# Side-chain substitutions in a minibinder against ribosomal protein uL5

The starting design was a 93-residue minibinder of helices and strands, and it had no reliably predicted position on its target, the large ribosomal subunit protein uL5 from Anaeromyxobacter sp. All structures and outcomes described here were computed, not measured.

Target sequence: MAARLKERYDKQLRAELMKELGFANPMQAPRLEKIVVNMGLGEAINNGKIIDASVEQLAAITGQKPVVTRARKSIANFKLRQGQSIGAMVTLRGDRMYEFFDRLVSIALPRVRDFKGVSPKAFDGKGNYTLGVREQIIFPEINYDKVEKIKGLNITVVTTARNDEEGRALLRHLGMPFRQ

Starting binder sequence: NLFKDFQELGNIEDAVLTVIPLDDNDPNKKAVVQSSWFKDSDDKDQDPDIRISAHIDGDILSVSKITLKKEKDKKKAKEIIKKIVKFLGVKLN

Co-folded model of the target and the binder:
């Protein structure tokens, strides 16, 4: 029931982070706040079947129902009309967030062809990290036989870190396979 | 709220765009903006060729970091930023 990675953070990793980063108060240690997984649908914006498939795939990957995002106004140079579906996303918190992170680093990322790690530079200056995944099929929850089109994912890990150094330390302790 | 009910997802100049509200109580106040652009090539690397990280505070977008695999893509990164600014209806800091 409880996410094993959350238990490890609470019982072990928080203390290790406090020691590494020089914190005296456990409340100062950086932690995961939320993970947002999104799939862009730009070329498929007029095809309801592709939208439905993407929603199903995100639900399978995350264990949570996605929200279909829609354009709020017409923007001519992006060929968008008000109300048109432009993507699908899921926001993960709590146990589901830690379970997803664990599956990402332990199962999905190792399935990447010629995997050499993820960039340690993909932080935003404030301790948040964004990972692009080129192929959704690296997630074992995806039924490869039912995939009509390979689509990329954008995975953003929002943290309470104050800066990139703290964010990097947090994700490294949680098992993010940064390349050296 | 604008960012909670309508997160800008999709391909802008073949880039993926994500807008994430940071404040659950006031989602219009602050957001994280992430954009990734993958060059059309036989690339075994999962990293995008251009990554743009930015923050929105009110109607102001501030670019926090631009990561490039190749310096020659700097002009493309600037084009993507301009399109993001226009798409979101914000002002660039």
């Amino acid at each position: 029931m409880a996410a094993r990675l959350k238990e490890r953070y609470d019982k072990q990793l928080r203390a290790e982070l406090m020691k590494e980063l020089g914190f005296a108060n456990p409340m100062q240690a950086p932690r995961l706040e939320k993970i947002v997984v999104n799939m862009g649908l730009g070329e498929a914006i007029n095809n309801g079947k592709i939208i439905d498939a993407s929603v199903e795939q995100l639900a399978a990957i995350t264990g949570q129902k996605p929200v279909v995002t829609r354009a709020r106004k017409s923007i001519a140079n992006f060929k968008l009309r008000q109300g048109q579906s432009i993507g699908a996303m899921v926001t993960l918190r709590g146990d589901r967030m830690y379970e997803f992170f664990d599956r990402l680093v332990s199962i999905a990322l190792p399935r990447v062809r010629d995997f050499k790690g993820v960039s340690p530079k993909a932080f935003d200056g404030k301790g948040n990290y964004t990972l692009g995944v080129r192929e959704q099929i690296i997630f074992p929850e995806i039924n490869y036989d039912k995939v009509e089109k390979i689509k990329g994912l954008n995975i953003t890990v929002v943290t309470t870190a104050r800066n990139d150094e703290e964010g990097r330390a947090l994700l490294r302790h949680l098992g993010m396979p940064f390349r050296q | 709220n604008l960012f909670k009910d309508f997160q800008e997802l999709g391909n802008i100049e073949d880039a993926v765009l994500t807008v994430i509200p940071l404040d659950d109580n006031d989602p219009n106040k602050k957001a994280v903006v992430q954009s990734s652009w993958f060059k059309d090539s036989d690339d075994k690397d999962q990293d995008p060729d251009i990554r743009i990280s930015a923050h929105i505070d009110g109607d102001i977008l501030s670019v926090s970091k631009i990561t490039l695999k190749k310096e020659k893509d700097k002009k493309k990164a600037k084009e993507i930023i301009k399109k993001i600014v226009k798409f979101l209806g914000v002002k660039l800091n």

Each round made substitutions in the template, meaning the best binder up to that point, and was judged against it.

## Round 1: N1->W + T18->Y + H55->E

The binder received aromatic side chains at its terminal N1 and at T18 in the first strand, and an acid at H55 in the third. Without a dependable starting pose, the old residues had no assignable partners.

The predicted effect was negative, and the starting design remained the template. The variant could not be placed reliably either, so contacts offered no explanation.

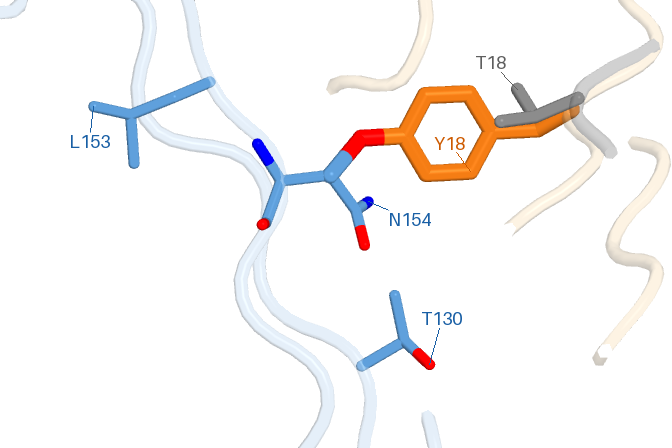
T18->Y near target T130, L153 and N154, with the old binder overlaid on the new pose, the old side chain gray, the new one orange and target residues blue. Each close-up shows one of several predicted models, with close polar atoms joined by dashes; the text counts only contacts that most of the models share.

## Round 2: Q34->D + F38->Q + H55->W

In the binder's second strand, Q34 became a shorter acid and F38 a polar amide, while H55 took a larger ring. The original contacts were again unknown.

This combination was predicted to weaken binding and was set aside. Its pose remained uncertain, and no single substitution could be blamed.

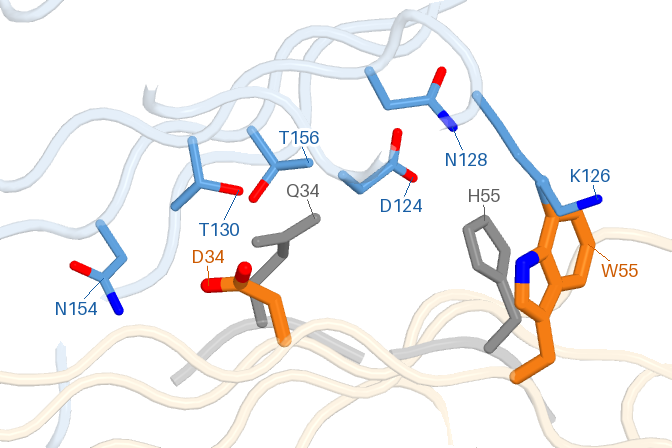
Q34->D and H55->W with target D124, K126, N128, T130, N154 and T156.

## Round 3: F6->Y + T18->S + Q34->N

Binder F6 in the first helix gained a hydroxyl, and the strand residues T18 and Q34 each lost a carbon while keeping their polar groups. None had an established partner beforehand.

The predicted effect was strongly positive, and the variant became the template. Binder S18 hydrogen-bonded to target N38 and N154. Binder N34 lay against target T130 and hydrogen-bonded to it, while its backbone bonded to target N154. Binder Y6 only grazed target R72 and I75. Compact side chains may have let the two proteins' strands approach closely, although the three substitutions could not be credited separately.

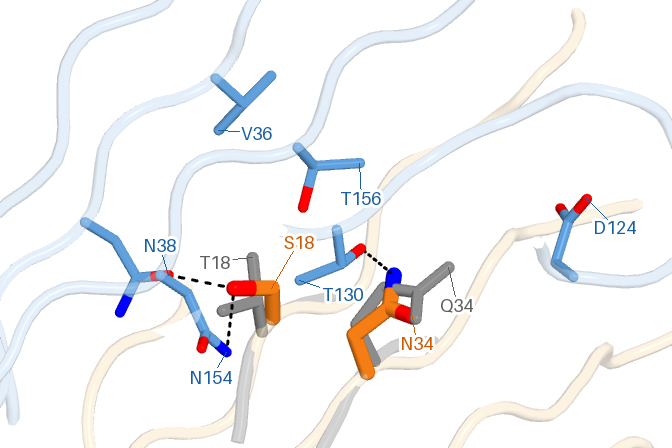
Q34->N and T18->S with target V36, N38, D124, T130, N154 and T156.

## Round 4: R51->Q

R51, in the binder's third strand, had rested against target A122. It was replaced with the shorter, uncharged glutamine.

The substitution was predicted to strengthen binding greatly and was carried forward. Q51 hydrogen-bonded to the backbone of target G132. Binder L22 and V32 gained contact with target V158 and N128, respectively, while binder H55 and S64 lost their bonds to target D124. An amide able to pair with exposed backbone probably suited this site better than a long cation with no salt bridge to the target.

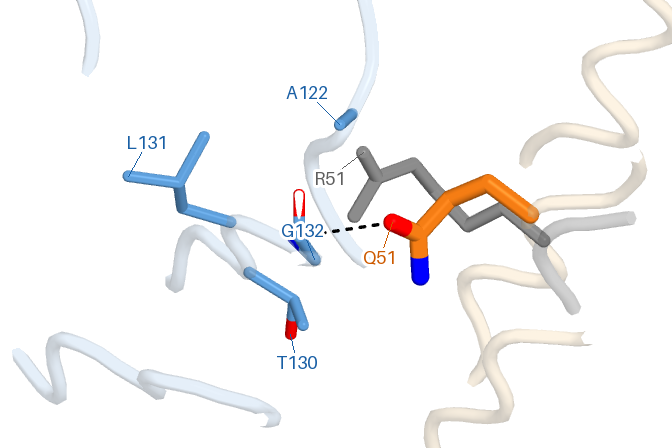
R51->Q with target A122, T130, L131 and G132.

## Round 5: Y6->F

Binder Y6 now lay against target K73 and I75 and hydrogen-bonded to the K73 backbone. Phenylalanine removed its hydroxyl.

Predicted binding was essentially unchanged, so the template kept tyrosine. F6 touched target R72, as did binder N1 and F3, while binder E8 and L9 lost contacts. The first helix appeared to exchange one set of interactions for another of similar value.

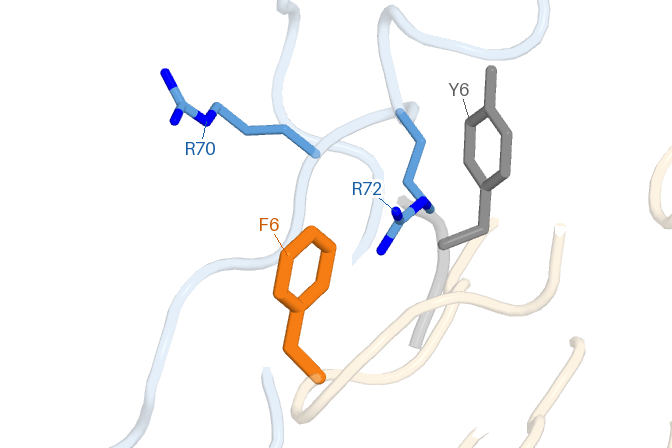
Y6->F near target R70 and R72, with the old binder overlaid on the new pose.

## Round 6: K4->Q + E8->L

Two charges were removed from the binder's first helix. K4 had bonded through its backbone to target R72, and E8 had leaned on target M89.

The predicted effect was neutral, and neither substitution was retained. Q4 kept the backbone bond and added packing against target R72, while L8 met target I86. That hydrophobic pairing may have been offset by contacts lost at binder L9 and N11.

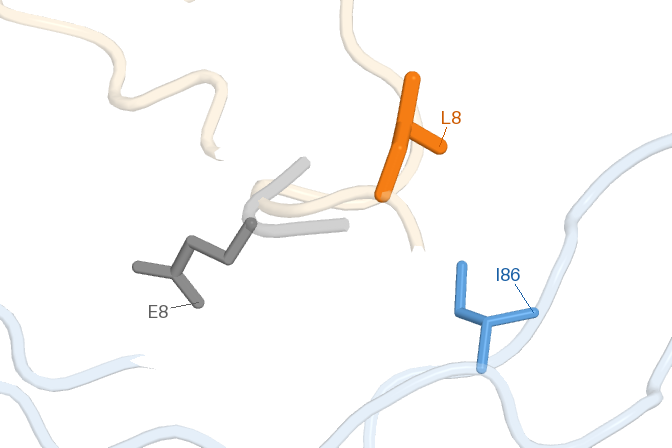
E8->L beside target I86, with the old binder overlaid on the new pose.

## Round 7: S36->Q

S36, in the binder's second strand, had hydrogen-bonded to target N154. Glutamine kept the position polar but lengthened it.

Binding was predicted to weaken sharply, and serine stayed. Q36 lost the bond and only brushed target T130, L131, G132 and N154. The binder shifted, giving up contacts with target N38, G40 and I86. The longer side chain probably did not fit where serine had reached its partner at close range.

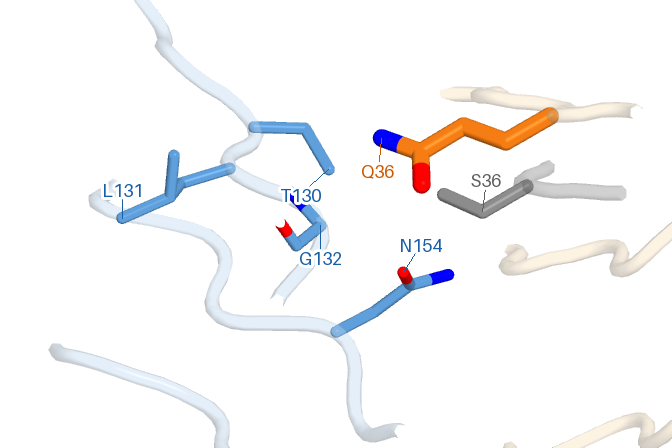
S36->Q with target T130, L131, G132 and N154.

## Round 8: L9->T + Q46->N + K83->E

Binder L9, in the first helix, had touched target I86 and bonded through its backbone to target N38. The binder's loop residue Q46 had packed against target V112, E135 and I138 and hydrogen-bonded with R134 and E135. K83, in the binder's second helix, had contacted target F78.

Together the substitutions had a negative predicted effect and were dropped. T9 bonded to target N38 but left I86, and E83 added a bond to target N77. N46 still reached target V112 and bonded to the backbone of G132 and R134, but lost E135 and I138. Shortening this well-connected amide was a plausible cost, though the other substitutions may have contributed.

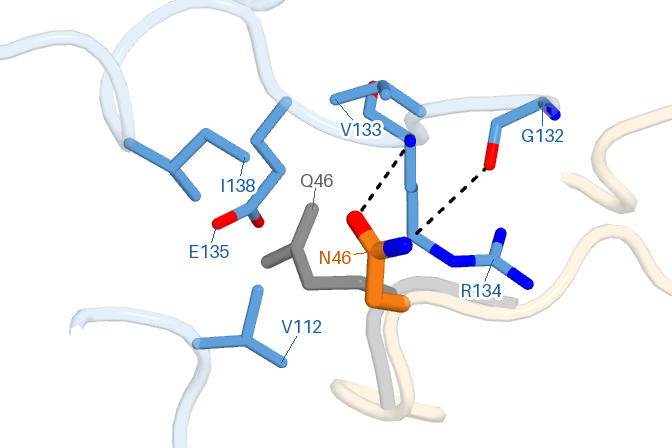
Q46->N with target V112, G132, V133, R134, E135 and I138.

## Round 9: Y6->F + D43->K

Removal of the hydroxyl from binder Y6, the neighbor of target K73 and I75, was paired with a charge reversal in a binder loop. There, D43 had formed a salt bridge with target R134.

The pair was predicted to strengthen binding slightly, and both entered the template. F6 had no persistent partner, K43 scarcely reached target R134, and binder N34 lost its side-chain hydrogen bonds. Since Y6->F alone had been neutral, the small gain probably involved D43->K, but the contacts did not explain it.

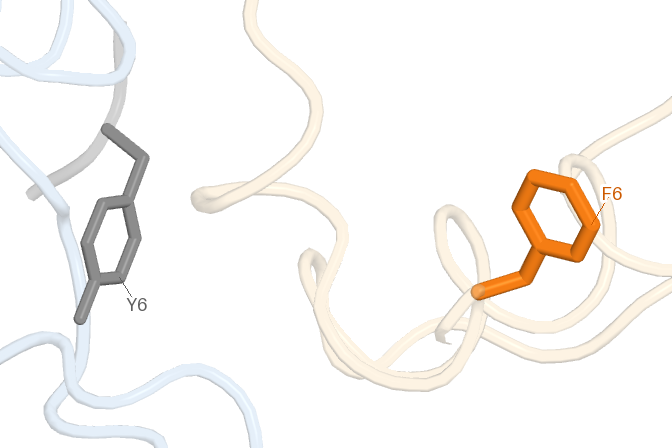
Y6->F with the old binder overlaid on the new pose and no target residue near enough to be drawn.

## Round 10: L88->Q

L88, in the binder's second helix, had made no lasting contact with the target. Glutamine put a polar group in its place.

The predicted effect was negative, so leucine was kept. Q88 also lacked a steady partner, yet the bond between binder S18 and target N154 disappeared, while binder D5 gained a salt bridge to target K73. The effect seemed indirect: leucine may have supported the binder's own packing.

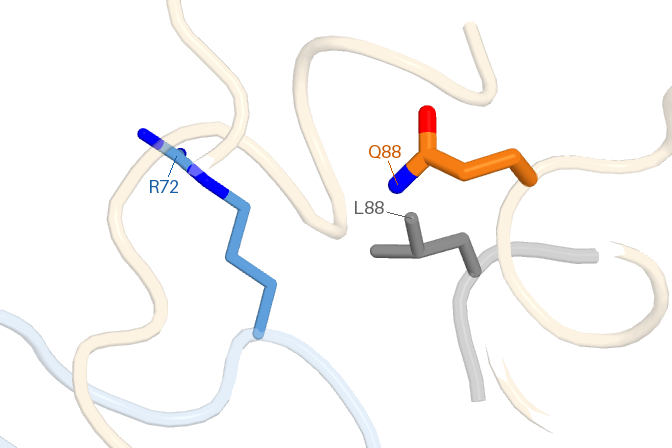
L88->Q with target R72.

## Round 11: N34->L

Binder N34 still lay against target T130, with its backbone bonded to target N154. Leucine offered similar size without the polar amide.

This substitution was predicted to strengthen binding and was adopted. L34 itself had no stable target contact, but the pose shifted. Binder F3 met target G42 and E43, and binder E13 formed a salt bridge with target R134, while binder L17, L22 and V32 lost contacts. Binder V33 now held the former contacts of N34, suggesting that the second strand had slipped by one residue. The benefit probably came from this rearrangement.

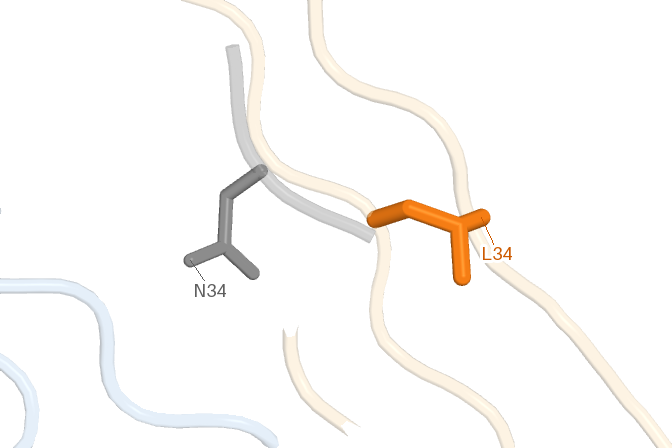
N34->L with the old binder overlaid on the new pose and no target residue within drawing distance.

## Round 12: K43->E + K44->D

Two lysines in a binder loop became acids. K43 had sat near the like charge of target R134, while K44 had lain against target R113 and formed a salt bridge with target D114.

Little changed in predicted binding, and the lysines remained. D44 formed a salt bridge with target R113, but E43 only skimmed target R134 and E135. Binder E13, S41 and D42 lost their interactions with R134, which may have cancelled the relief of charge repulsion.

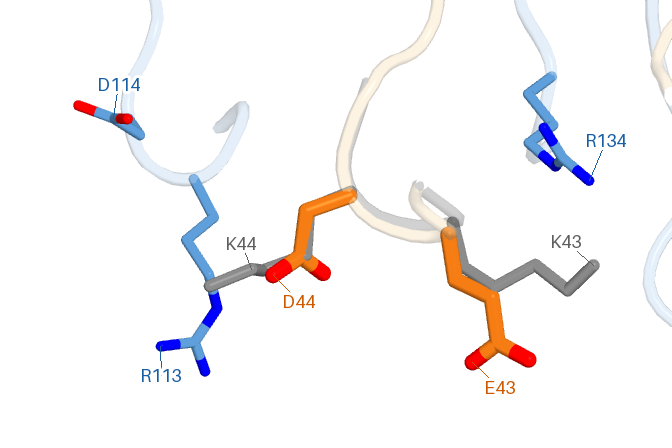
K43->E and K44->D with target R113, D114 and R134.

## Round 13: V16->Y

V16, in the binder's first strand, had nestled among target N38, G40, G152, L153 and N154, its backbone bonded to N154. Tyrosine introduced a much larger side chain.

The predicted effect was strongly negative, and valine was retained. Y16 kept the backbone bond and added a bond to the backbone of target G152, but packed only against the two glycines. Binder F3, E13 and D14 also lost interactions. The ring was probably too bulky for a shallow site that valine covered closely.

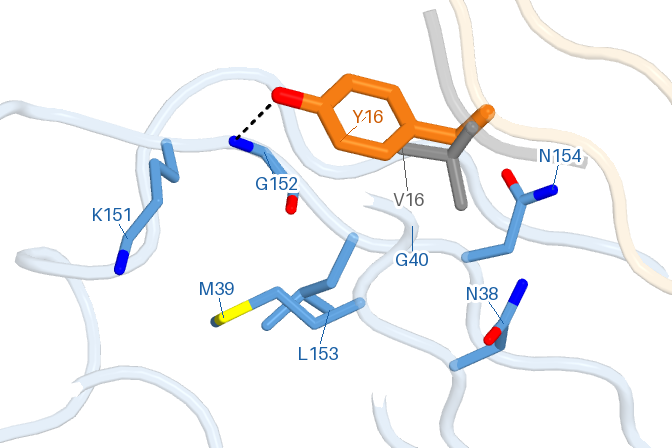
V16->Y with target N38, G40, G152, L153 and N154.

## Round 14: L17->Y

Tyrosine was also placed at the adjacent binder position, where L17 had made only marginal contact with target N38.

Binding was predicted to stay about the same, leaving the template unchanged. Y17 reached target I75, but binder V16, S53 and F87 lost some packing. Neighboring strand residues usually point in opposite directions, which may explain why this position tolerated a ring when position 16 did not.

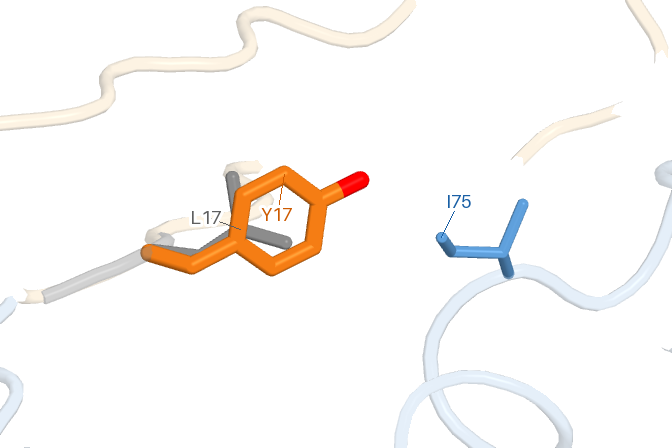
L17->Y beside target I75.

## The best-ranked design

The template from round 11 ranked highest, with predicted binding far stronger than that of the start. It carried T18->S + Q34->L + D43->K + R51->Q, position 6 having returned to phenylalanine, and its interface was modelled with confidence.

Final binder sequence: NLFKDFQELGNIEDAVLSVIPLDDNDPNKKAVVLSSWFKDSDKKDQDPDIQISAHIDGDILSVSKITLKKEKDKKKAKEIIKKIVKFLGVKLN

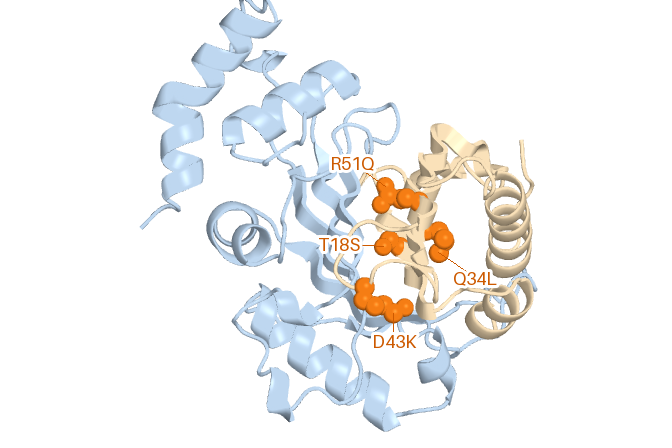
The whole final complex, with the target pale blue, the binder pale orange and side chains that differ from the start as orange spheres.

## What the target wants from a binder

The predictions favored compact side chains against the target's strands. Binder V16 supplied a small hydrophobic group over target G40 and G152, and binder S18 and S35 supplied short hydrogen-bonding groups for target N154. Around them, binder I20 covered target V36 and T156, binder V33 met target T130, and the aromatic binder W37 lay across target G132 to R134. Several of these roles rested on modelled contacts alone.

Glutamine was strongly preferred to arginine at binder position 51, where it finally bonded to the backbone of target T130. Leucine was preferred to asparagine at position 34, apparently through its influence on the pose. Binder Q46 tied its loop to target R134 and E135, and the acidic binder residues E13, D24 and D47 paired with target R134, R93 and R179, respectively.

The predictions disfavored a bulky ring at binder position 16, glutamine for leucine at 88 and, in the earlier pose, a longer side chain at 36. Shortening Q46 was suspect, though never tested alone. New contacts at the first helix or the charged loop brought little when others were lost in exchange, so the predictions favored preserving the close fit along the strands before adding contacts around it.